# An antibody interface on a PIN family toxin

A methionine, with its flexible, sulfur-bearing side chain, begins the target chain beside a loop carrying two histidines. Together with a helix bearing acidic residues, these form the site considered here, on the PIN family toxin component of a toxin-antitoxin system from Prosthecomicrobium hirschii.

Target sequence: MIDPFLIDECLYPGLVGVANARGHHATHVVHRGLQGRRDEHLMPFILQGNFIFVTSNTRDFLRLYAREAIHPGLILFLPGNLDRDLQAEFFAIALDTVEAMDDLINKVVEVRSDRSVTIRTLSKG

Starting antibody Fv: VH: QVQLQQSGAELVKPGASVKLSCTPSGFTSTSVLIQWVKQRPEQGLEWIGRILIRNGITKYDPKFQGKATITADTSSNTAYLQLSSLTSEDTAVYYCASPNPEVGYRSGLKYWGQGTTVTVSS VL: DIEMTQSPSSLGVSVGEKVTMSCKSSQNLLNIYNKKNYLAWYQQKPGQSPKLLIYWASTRASGVPDRFTGTGSGTDFTLTISSVKAEDLAVYYCQQSYDKRLTFGAGTKLELK

The two are predicted to dock like this:
Amino acid sequence: MIDPFLIDECLYPGLVGVANARGHHATHVVHRGLQGRRDEHLMPFILQGNFIFVTSNTRDFLRLYAREAIHPGLILFLPGNLDRDLQAEFFAIALDTVEAMDDLINKVVEVRSDRSVTIRTLSKG
Amino acid sequence: QVQLQQSGAELVKPGASVKLSCTPSGFTSTSVLIQWVKQRPEQGLEWIGRILIRNGITKYDPKFQGKATITADTSSNTAYLQLSSLTSEDTAVYYCASPNPEVGYRSGLKYWGQGTTVTVSS
Amino acid sequence: DIEMTQSPSSLGVSVGEKVTMSCKSSQNLLNIYNKKNYLAWYQQKPGQSPKLLIYWASTRASGVPDRFTGTGSGTDFTLTISSVKAEDLAVYYCQQSYDKRLTFGAGTKLELK
């Protein structure tokens, strides 16, 4: 079983349903009452809950995750301002990749505008 | 029309290596997951492992670690199965197969190649 | 590993008979988030590649005749052929995809008696 997903505030809450239809546990920042929190204040919640975090806020979260010795994984949609349909498409592409992986420990999965996927290791080194 | 085209039959000597290919065509998705399956004469189906062609991510059955190496070439959209240190127990038909990525990876293996026969003889 | 046990290993039948065969998994194949059982059934005729019949335990693959029915949930699954035709003589395999590693049952051979 893959670790649960946490969907960032800036993304469509309906992505929870996309994950659930694929057989994965997911929740949304708003559904957990975490809306409006600064990014660095989400990190303890993410780490304690073993969440794979999903966001389009690339720069801030790459910086935060680079400070962690161990994390459950990060999914990034590199284009900003994706509409709901595009977010669902990008998340489906990410899930295809994640479902083929053993785990996402210390990994960043990036979905690019051309729908290519990059997997990188990122942790406090 | 979705197809998985496999390379031709192989007749090889014990101790050698062989590299089999599987080329998908007709998929609308770039998320093609290729599974490799072994079937010895008049025996059942054994899963060897799989690869996501786009990223080269693999998973193996522990019985085939050290025996099988699964790779992909994204430019030719081709998956490969290399078998090393061949013995008579490696004589089998080798299939590649794929789920329909539009239905999901856990929806069974909808697409099958025609199989590649590998015969290991002294 | 998730073990898949099929029974019987072979079965003699006449054309027109109703046939059932069993597949049991060592672990629950039901996903609680989407309510699907990750169990598939395949047919393999001599000299041919396997053909997907049923996925998610009970969903018939495109082009598969409605005489083929999959039932069951959790650990116990059944494939039924309501009225066997001569073209149905084959080996039938079940396969789980709940785990990242796939496993097949040993097969049930359907023979004309």

All structures and outcomes here are computed predictions, untested by experiment. Numbering is sequential along each chain, and residues without a heavy-chain or light-chain label belong to the target. Each candidate is compared with the parent, the best design so far.

## The helix and the histidine loop

The first candidate mutates heavy-chain arginine 50 to glutamine and arginine 106 to phenylalanine. The former rests on Ala100 and hydrogen-bonds to its backbone; the latter has no stable contact. The candidate ranks better and becomes the parent. Heavy-chain Gln50 only grazes Ala100, while heavy-chain Phe106 packs against Glu99. Added packing may outweigh several lost polar contacts, though neither mutation is isolated.

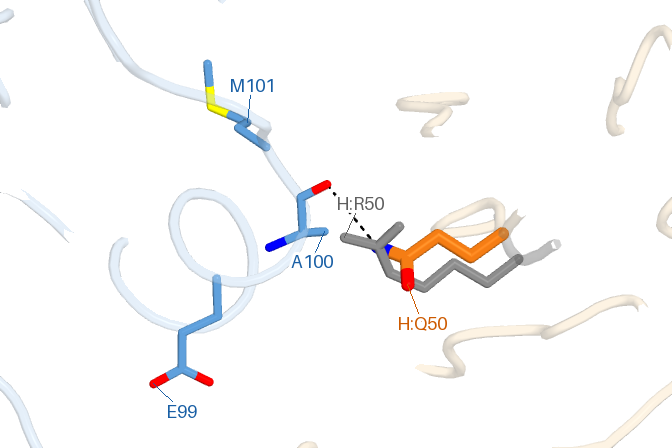
Heavy-chain arginine 50 to glutamine near Ala100, with the old side chain gray, the new one orange and target residues blue. Each close-up shows one of several predicted models, with close polar atoms joined by dashes; the description keeps to bonds found in a majority of the models.

Next come heavy-chain tyrosine 105 to arginine, light-chain tyrosine 33 to arginine and light-chain tyrosine 98 to histidine. These rings touch, respectively, Asp96 and Glu99, Gly23 through His25, and Met1. Predicted affinity is far lower. Heavy-chain Arg105 forms a salt bridge with Glu99 but approaches Arg22, and light-chain His98 loses Met1. Charge repulsion and lost aromatic packing may both contribute.

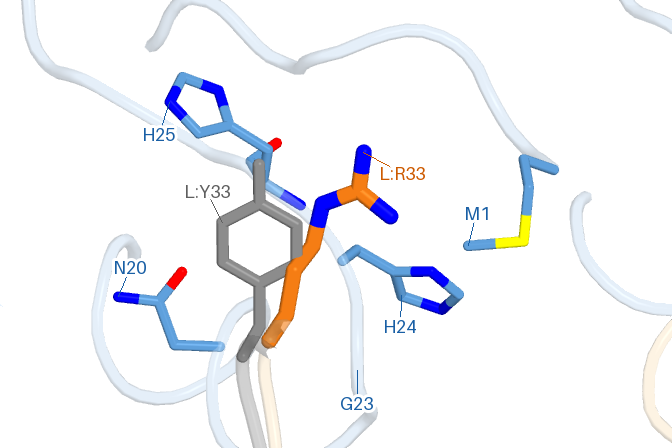
Light-chain tyrosine 33 to arginine near Gly23, His24 and His25.

Heavy-chain valine 103 to leucine alters a residue without steady contact, while light-chain asparagine 31 to tyrosine replaces a hydrogen-bond partner of the Gly23 backbone. The ranking is essentially unchanged, and the parent stays. The tyrosine reaches Met1, Ile2 and His24, but light-chain Tyr33 loses Gly23 and His24, so gains and losses may cancel.

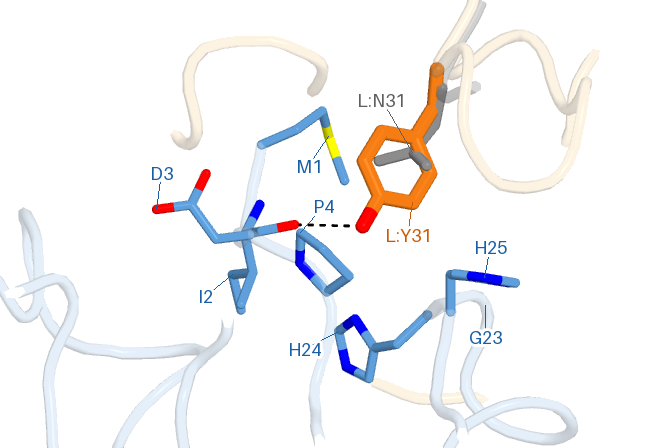
Light-chain asparagine 31 to tyrosine near Met1, Ile2 and His24, with the parent overlaid on the new pose.

Light-chain asparagine 31 to tyrosine is then paired with heavy-chain tyrosine 105 to alanine, removing a ring from Asp96 and Glu99. This ranks worse. The antibody binds in a different modelled pose, with the alanine's backbone bonded to Asn20 and the new tyrosine against His25, apparently a poorer fit.

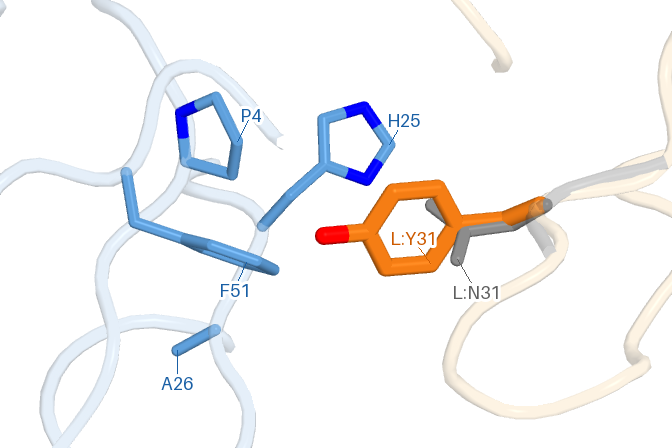
Light-chain asparagine 31 to tyrosine near Pro4 and His25, with the parent overlaid on the new pose.

Another candidate combines heavy-chain valine 103 to leucine and light-chain asparagine 31 to tyrosine with light-chain asparagine 34 to threonine, at a position touching Ala21 and Gly23. Predicted affinity is higher, and all three carry forward. In a shifted pose, the threonine packs against His24 and His25, while the tyrosine meets Met1 and bonds to the Ile2 backbone. Since the other two mutations were neutral together, threonine makes the difference here, perhaps because its compact, branched shape suits the histidines.

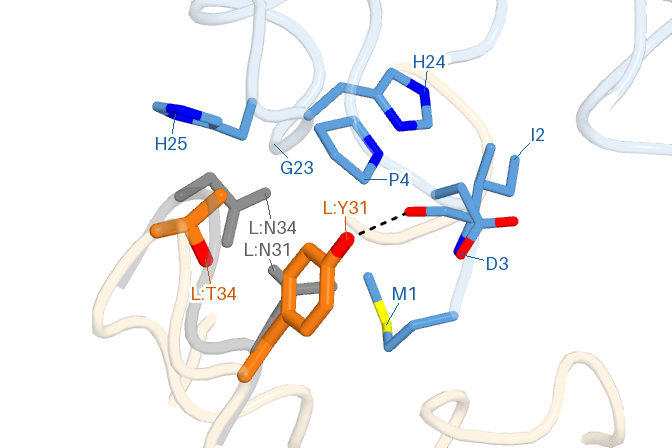
Light-chain asparagine 34 to threonine and asparagine 31 to tyrosine near Met1, His24 and His25, with the parent overlaid on the new pose.

## Around Glu99 and the amino terminus

Heavy-chain proline 101 to serine and tyrosine 105 to alanine accompany light-chain tyrosine 98 to glutamate. The proline brushes Arg22; the tyrosines contact Glu99 and Met1, respectively, through packing and backbone hydrogen bonds. The combination is expected to help and becomes the parent. Both backbone bonds survive, so neither needs a ring. The serine's backbone bonds to Arg22, plausibly helped by release from proline's constraints, and heavy-chain Phe106 regains Glu99 packing lost in the preceding shift.

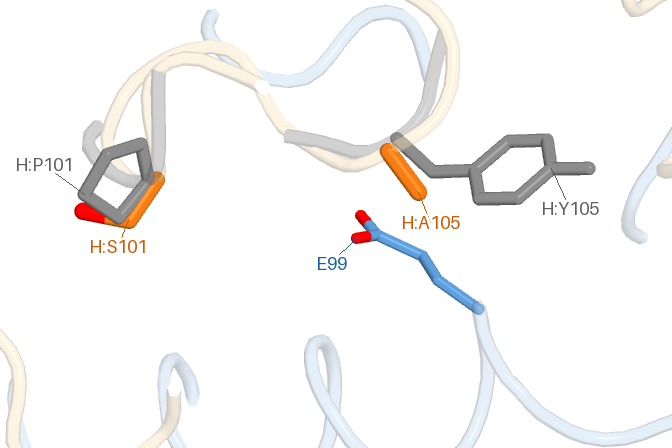
Heavy-chain tyrosine 105 to alanine and proline 101 to serine, shown with Glu99.

Heavy-chain leucine 33 to phenylalanine, at the fringe of Ala100, joins light-chain tyrosine 31 to phenylalanine and tyrosine 33 to arginine. The first tyrosine covers Met1 and Ile2, the second Pro4 and His25. The candidate ranks far worse. Although packing on the helix grows, light-chain Phe31 loses the Ile2 hydrogen bond, suggesting a role for the hydroxyl. The arginine keeps its neighbors but may substitute poorly for a ring.

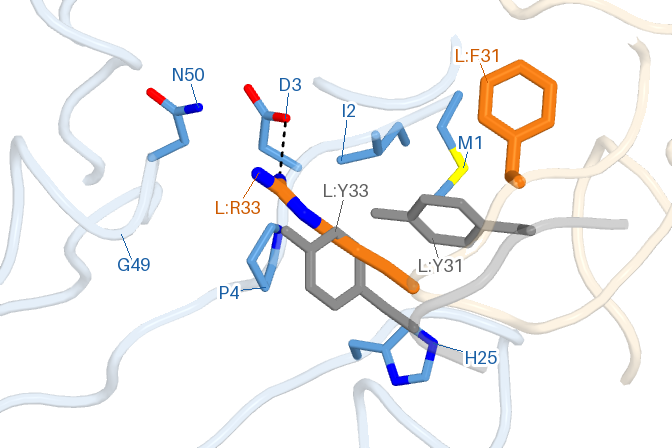
Light-chain tyrosine 33 to arginine and tyrosine 31 to phenylalanine near Ile2, Pro4 and His25.

Heavy-chain serine 31 to arginine changes a contact with Asp96. With it, light-chain tyrosine 38 to alanine and lysine 100 to alanine remove side chains that flank Met1 and bond to the backbones of Gly23 and Asp102, respectively. Predicted affinity falls sharply. Neither alanine holds the target, and the arginine pairs with Asp3 in a different pose, suggesting lost anchoring.

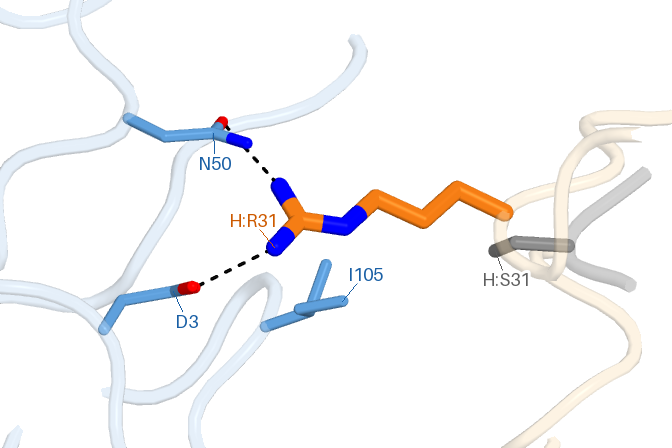
Heavy-chain serine 31 to arginine near Asp3, Asn50 and Ile105, with the parent overlaid on the new pose.

Heavy-chain phenylalanine 106 to serine removes a ring lying among Met1, Ile2, His24 and Glu99, while light-chain tyrosine 38 to leucine removes another from Met1 and Gly23. The pair is expected to hurt. Serine merely skims Arg22 and leucine makes no lasting contact, probably leaving the nonpolar amino terminus less covered.

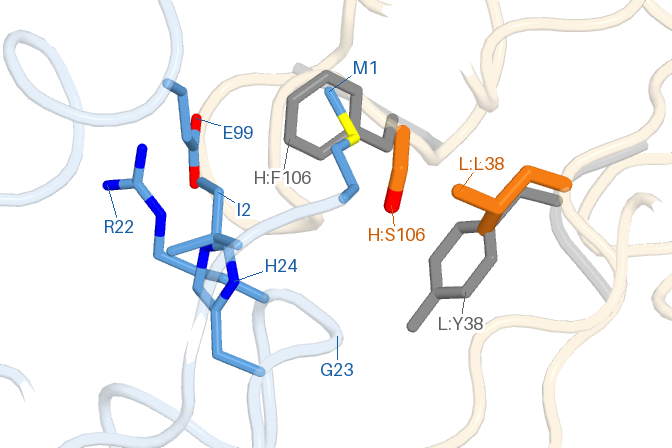
Heavy-chain phenylalanine 106 to serine and light-chain tyrosine 38 to leucine near Met1, Gly23 and Glu99.

## The helix face and neighboring strand

Heavy-chain leucine 52 to valine and arginine 54 to alanine come with light-chain tyrosine 31 to glycine. The leucine lies on Asp96 and Ala100, the arginine bonds to the Arg115 backbone, and the tyrosine holds Met1 and Ile2. This ranks worse. Valine scarcely reaches the helix and the other two lose contact, so the replacements appear too short.

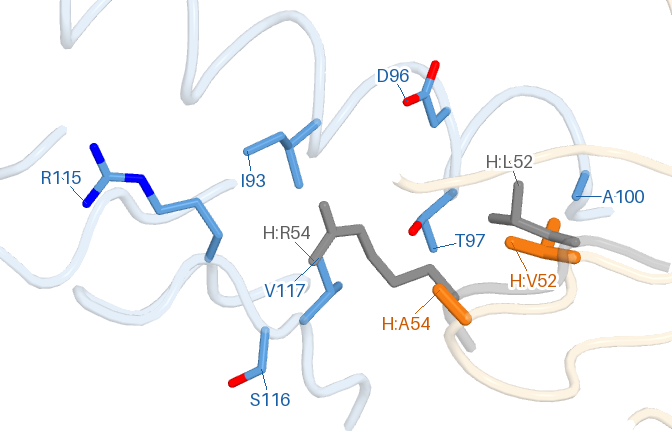
Heavy-chain leucine 52 to valine and arginine 54 to alanine near Asp96, Ala100 and Arg115.

Heavy-chain arginine 54 to leucine and serine 101 to glutamate alter the hydrogen-bond partners of Arg115 and Arg22. Predicted affinity is lower. Both bonds give way to glancing contacts, a likely cause: leucine's side chain cannot donate a hydrogen bond, and glutamate forms no salt bridge with Arg22.

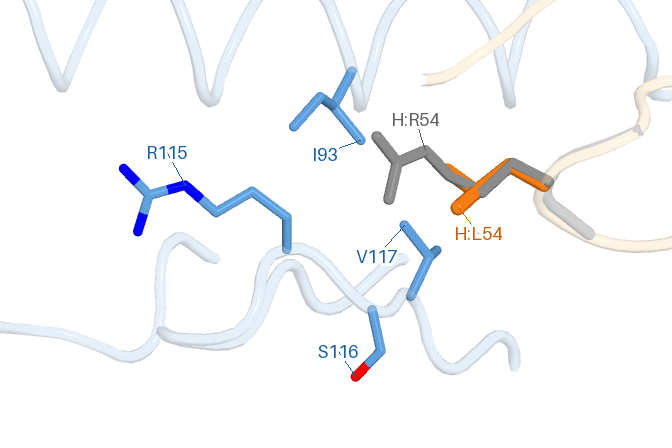
Heavy-chain arginine 54 to leucine near Ile93, Arg115 and Val117.

Heavy-chain isoleucine 57 to leucine and leucine 103 to phenylalanine accompany light-chain tyrosine 31 to proline. The isoleucine sits against Ala100 and Ile119, the leucine grazes Ala21 and Arg22, and the tyrosine covers the amino terminus. The candidate ranks much worse. The pose shifts and all three positions disengage, possibly because proline distorts its loop or leucine's branching fits poorly.

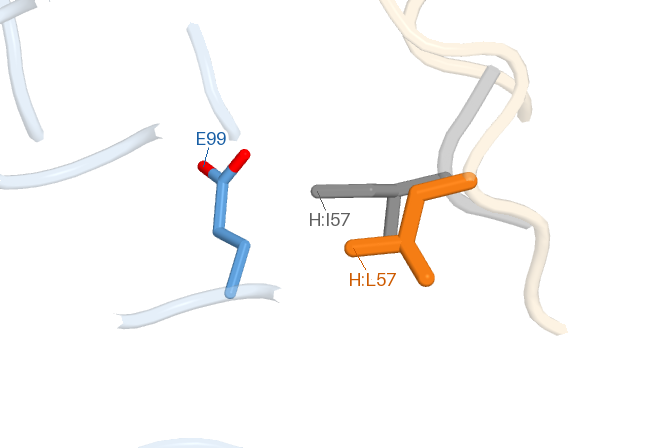
Heavy-chain isoleucine 57 to leucine, shown with Glu99 and the parent overlaid on the new pose.

## The surfaces flanking Met1

Heavy-chain alanine 105 to tyrosine, at the Glu99 contact, joins heavy-chain phenylalanine 106 to glutamine and light-chain tyrosine 38 to leucine, both at Met1. Predicted affinity is much lower. The restored tyrosine touches Ile2 and Glu99 without the backbone bond, glutamine turns to Gly23, and leucine loses contact. Uncovering Met1 probably contributes.

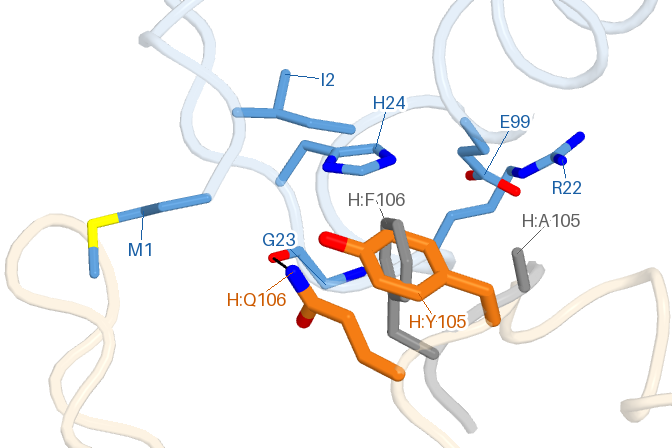
Heavy-chain phenylalanine 106 to glutamine and alanine 105 to tyrosine near Ile2, Gly23 and Glu99.

Heavy-chain alanine 105 to histidine, again at Glu99, comes with light-chain tyrosine 33 to histidine, at Pro4 and His25, and light-chain tyrosine 38 to isoleucine, at Met1 and Gly23. These are expected to hurt. Heavy-chain His105 bonds to Asp96 and Glu99, but the light-chain replacements give up His25 packing and the Gly23 bond, which may cost more.

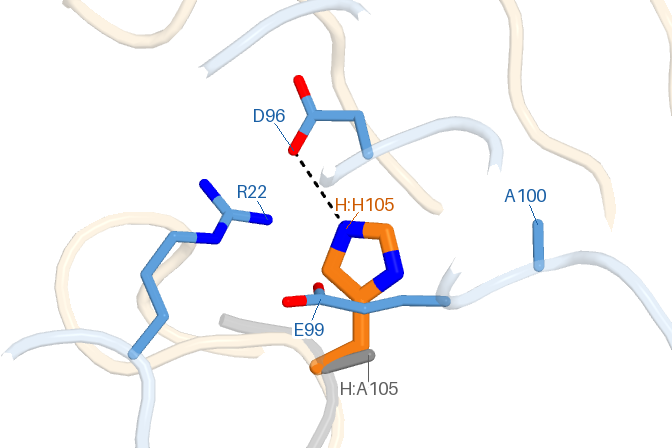
Heavy-chain alanine 105 to histidine near Asp96 and Glu99.

Heavy-chain isoleucine 57 to leucine returns alongside light-chain tyrosine 33 to aspartate and serine 97 to aspartate. The originals touch Ala100 and Ile119, Pro4 and His25, and, faintly, Met1. This ranks far worse. No reliable pose emerges, so contacts cannot explain the result.

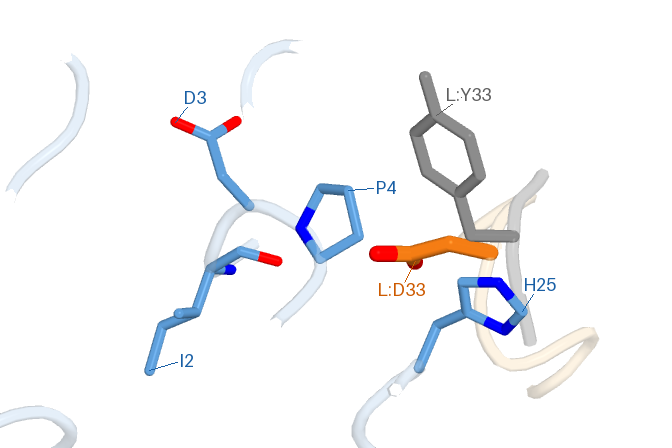
Light-chain tyrosine 33 to aspartate near Pro4 and His25, with the candidate placed in the parent's pose.

Heavy-chain phenylalanine 106 to glutamine and light-chain tyrosine 38 to leucine now appear on their own, replacing two rings at Met1. Predicted affinity is lower. Neither replacement keeps a stable contact. The penalty is milder than when heavy-chain Tyr105 accompanies them, suggesting that alanine suits that position better in this setting.

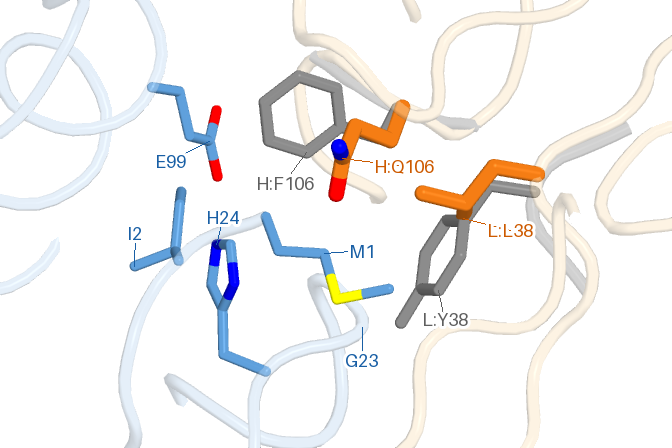
Heavy-chain phenylalanine 106 to glutamine and light-chain tyrosine 38 to leucine near Met1, Ile2 and Gly23.

Heavy-chain serine 31 to lysine, beside Asp96, joins light-chain tyrosine 38 to threonine and lysine 100 to leucine, replacing Met1 neighbors that bond to Gly23 and Asp102. The set is expected to hurt greatly. Its pose is too uncertain to support a structural explanation.

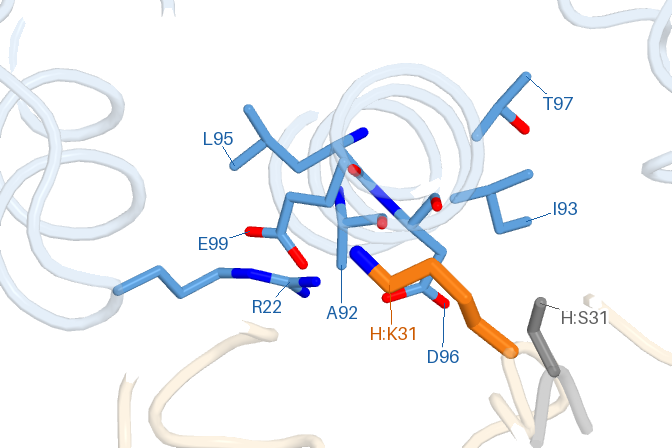
Heavy-chain serine 31 to lysine near Ile93 and Asp96, with the candidate placed in the parent's pose.

## The interface as a whole

The sixth candidate is the best design and ranks far better than the start. It carries heavy-chain Gln50, Ser101, Leu103, Ala105 and Phe106, and light-chain Tyr31, Thr34 and Glu98.

Final sequence: VH: QVQLQQSGAELVKPGASVKLSCTPSGFTSTSVLIQWVKQRPEQGLEWIGQILIRNGITKYDPKFQGKATITADTSSNTAYLQLSSLTSEDTAVYYCASPNSELGAFSGLKYWGQGTTVTVSS VL: DIEMTQSPSSLGVSVGEKVTMSCKSSQNLLYIYTKKNYLAWYQQKPGQSPKLLIYWASTRASGVPDRFTGTGSGTDFTLTISSVKAEDLAVYYCQQSEDKRLTFGAGTKLELK

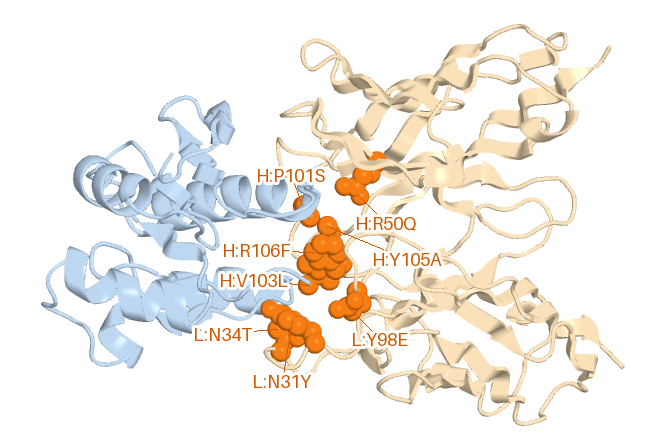
The final complex, with the target pale blue, the antibody pale orange and mutated side chains as orange spheres.

The predictions favor aromatic cover around Met1 from heavy-chain Phe106 and light-chain Tyr31 and Tyr38, with both tyrosines and light-chain Lys100 also bonding to target backbone. Beside His25, they favor a ring at light-chain position 33 and threonine at 34.

Along the helix and strand, they favor nonpolar heavy-chain Leu52 and Ile57, a long hydrogen-bond donor at heavy-chain position 54, and small residues at heavy-chain positions 31, 101 and 105, the last two bonding through their backbones.

Because mutations come in groups, most of these preferences are inferences. On that evidence, avoid stripping the rings from light-chain positions 31, 33 and 38 or heavy-chain position 106, shortening the side chains that reach the helix and strand, or trading close packing for added charge.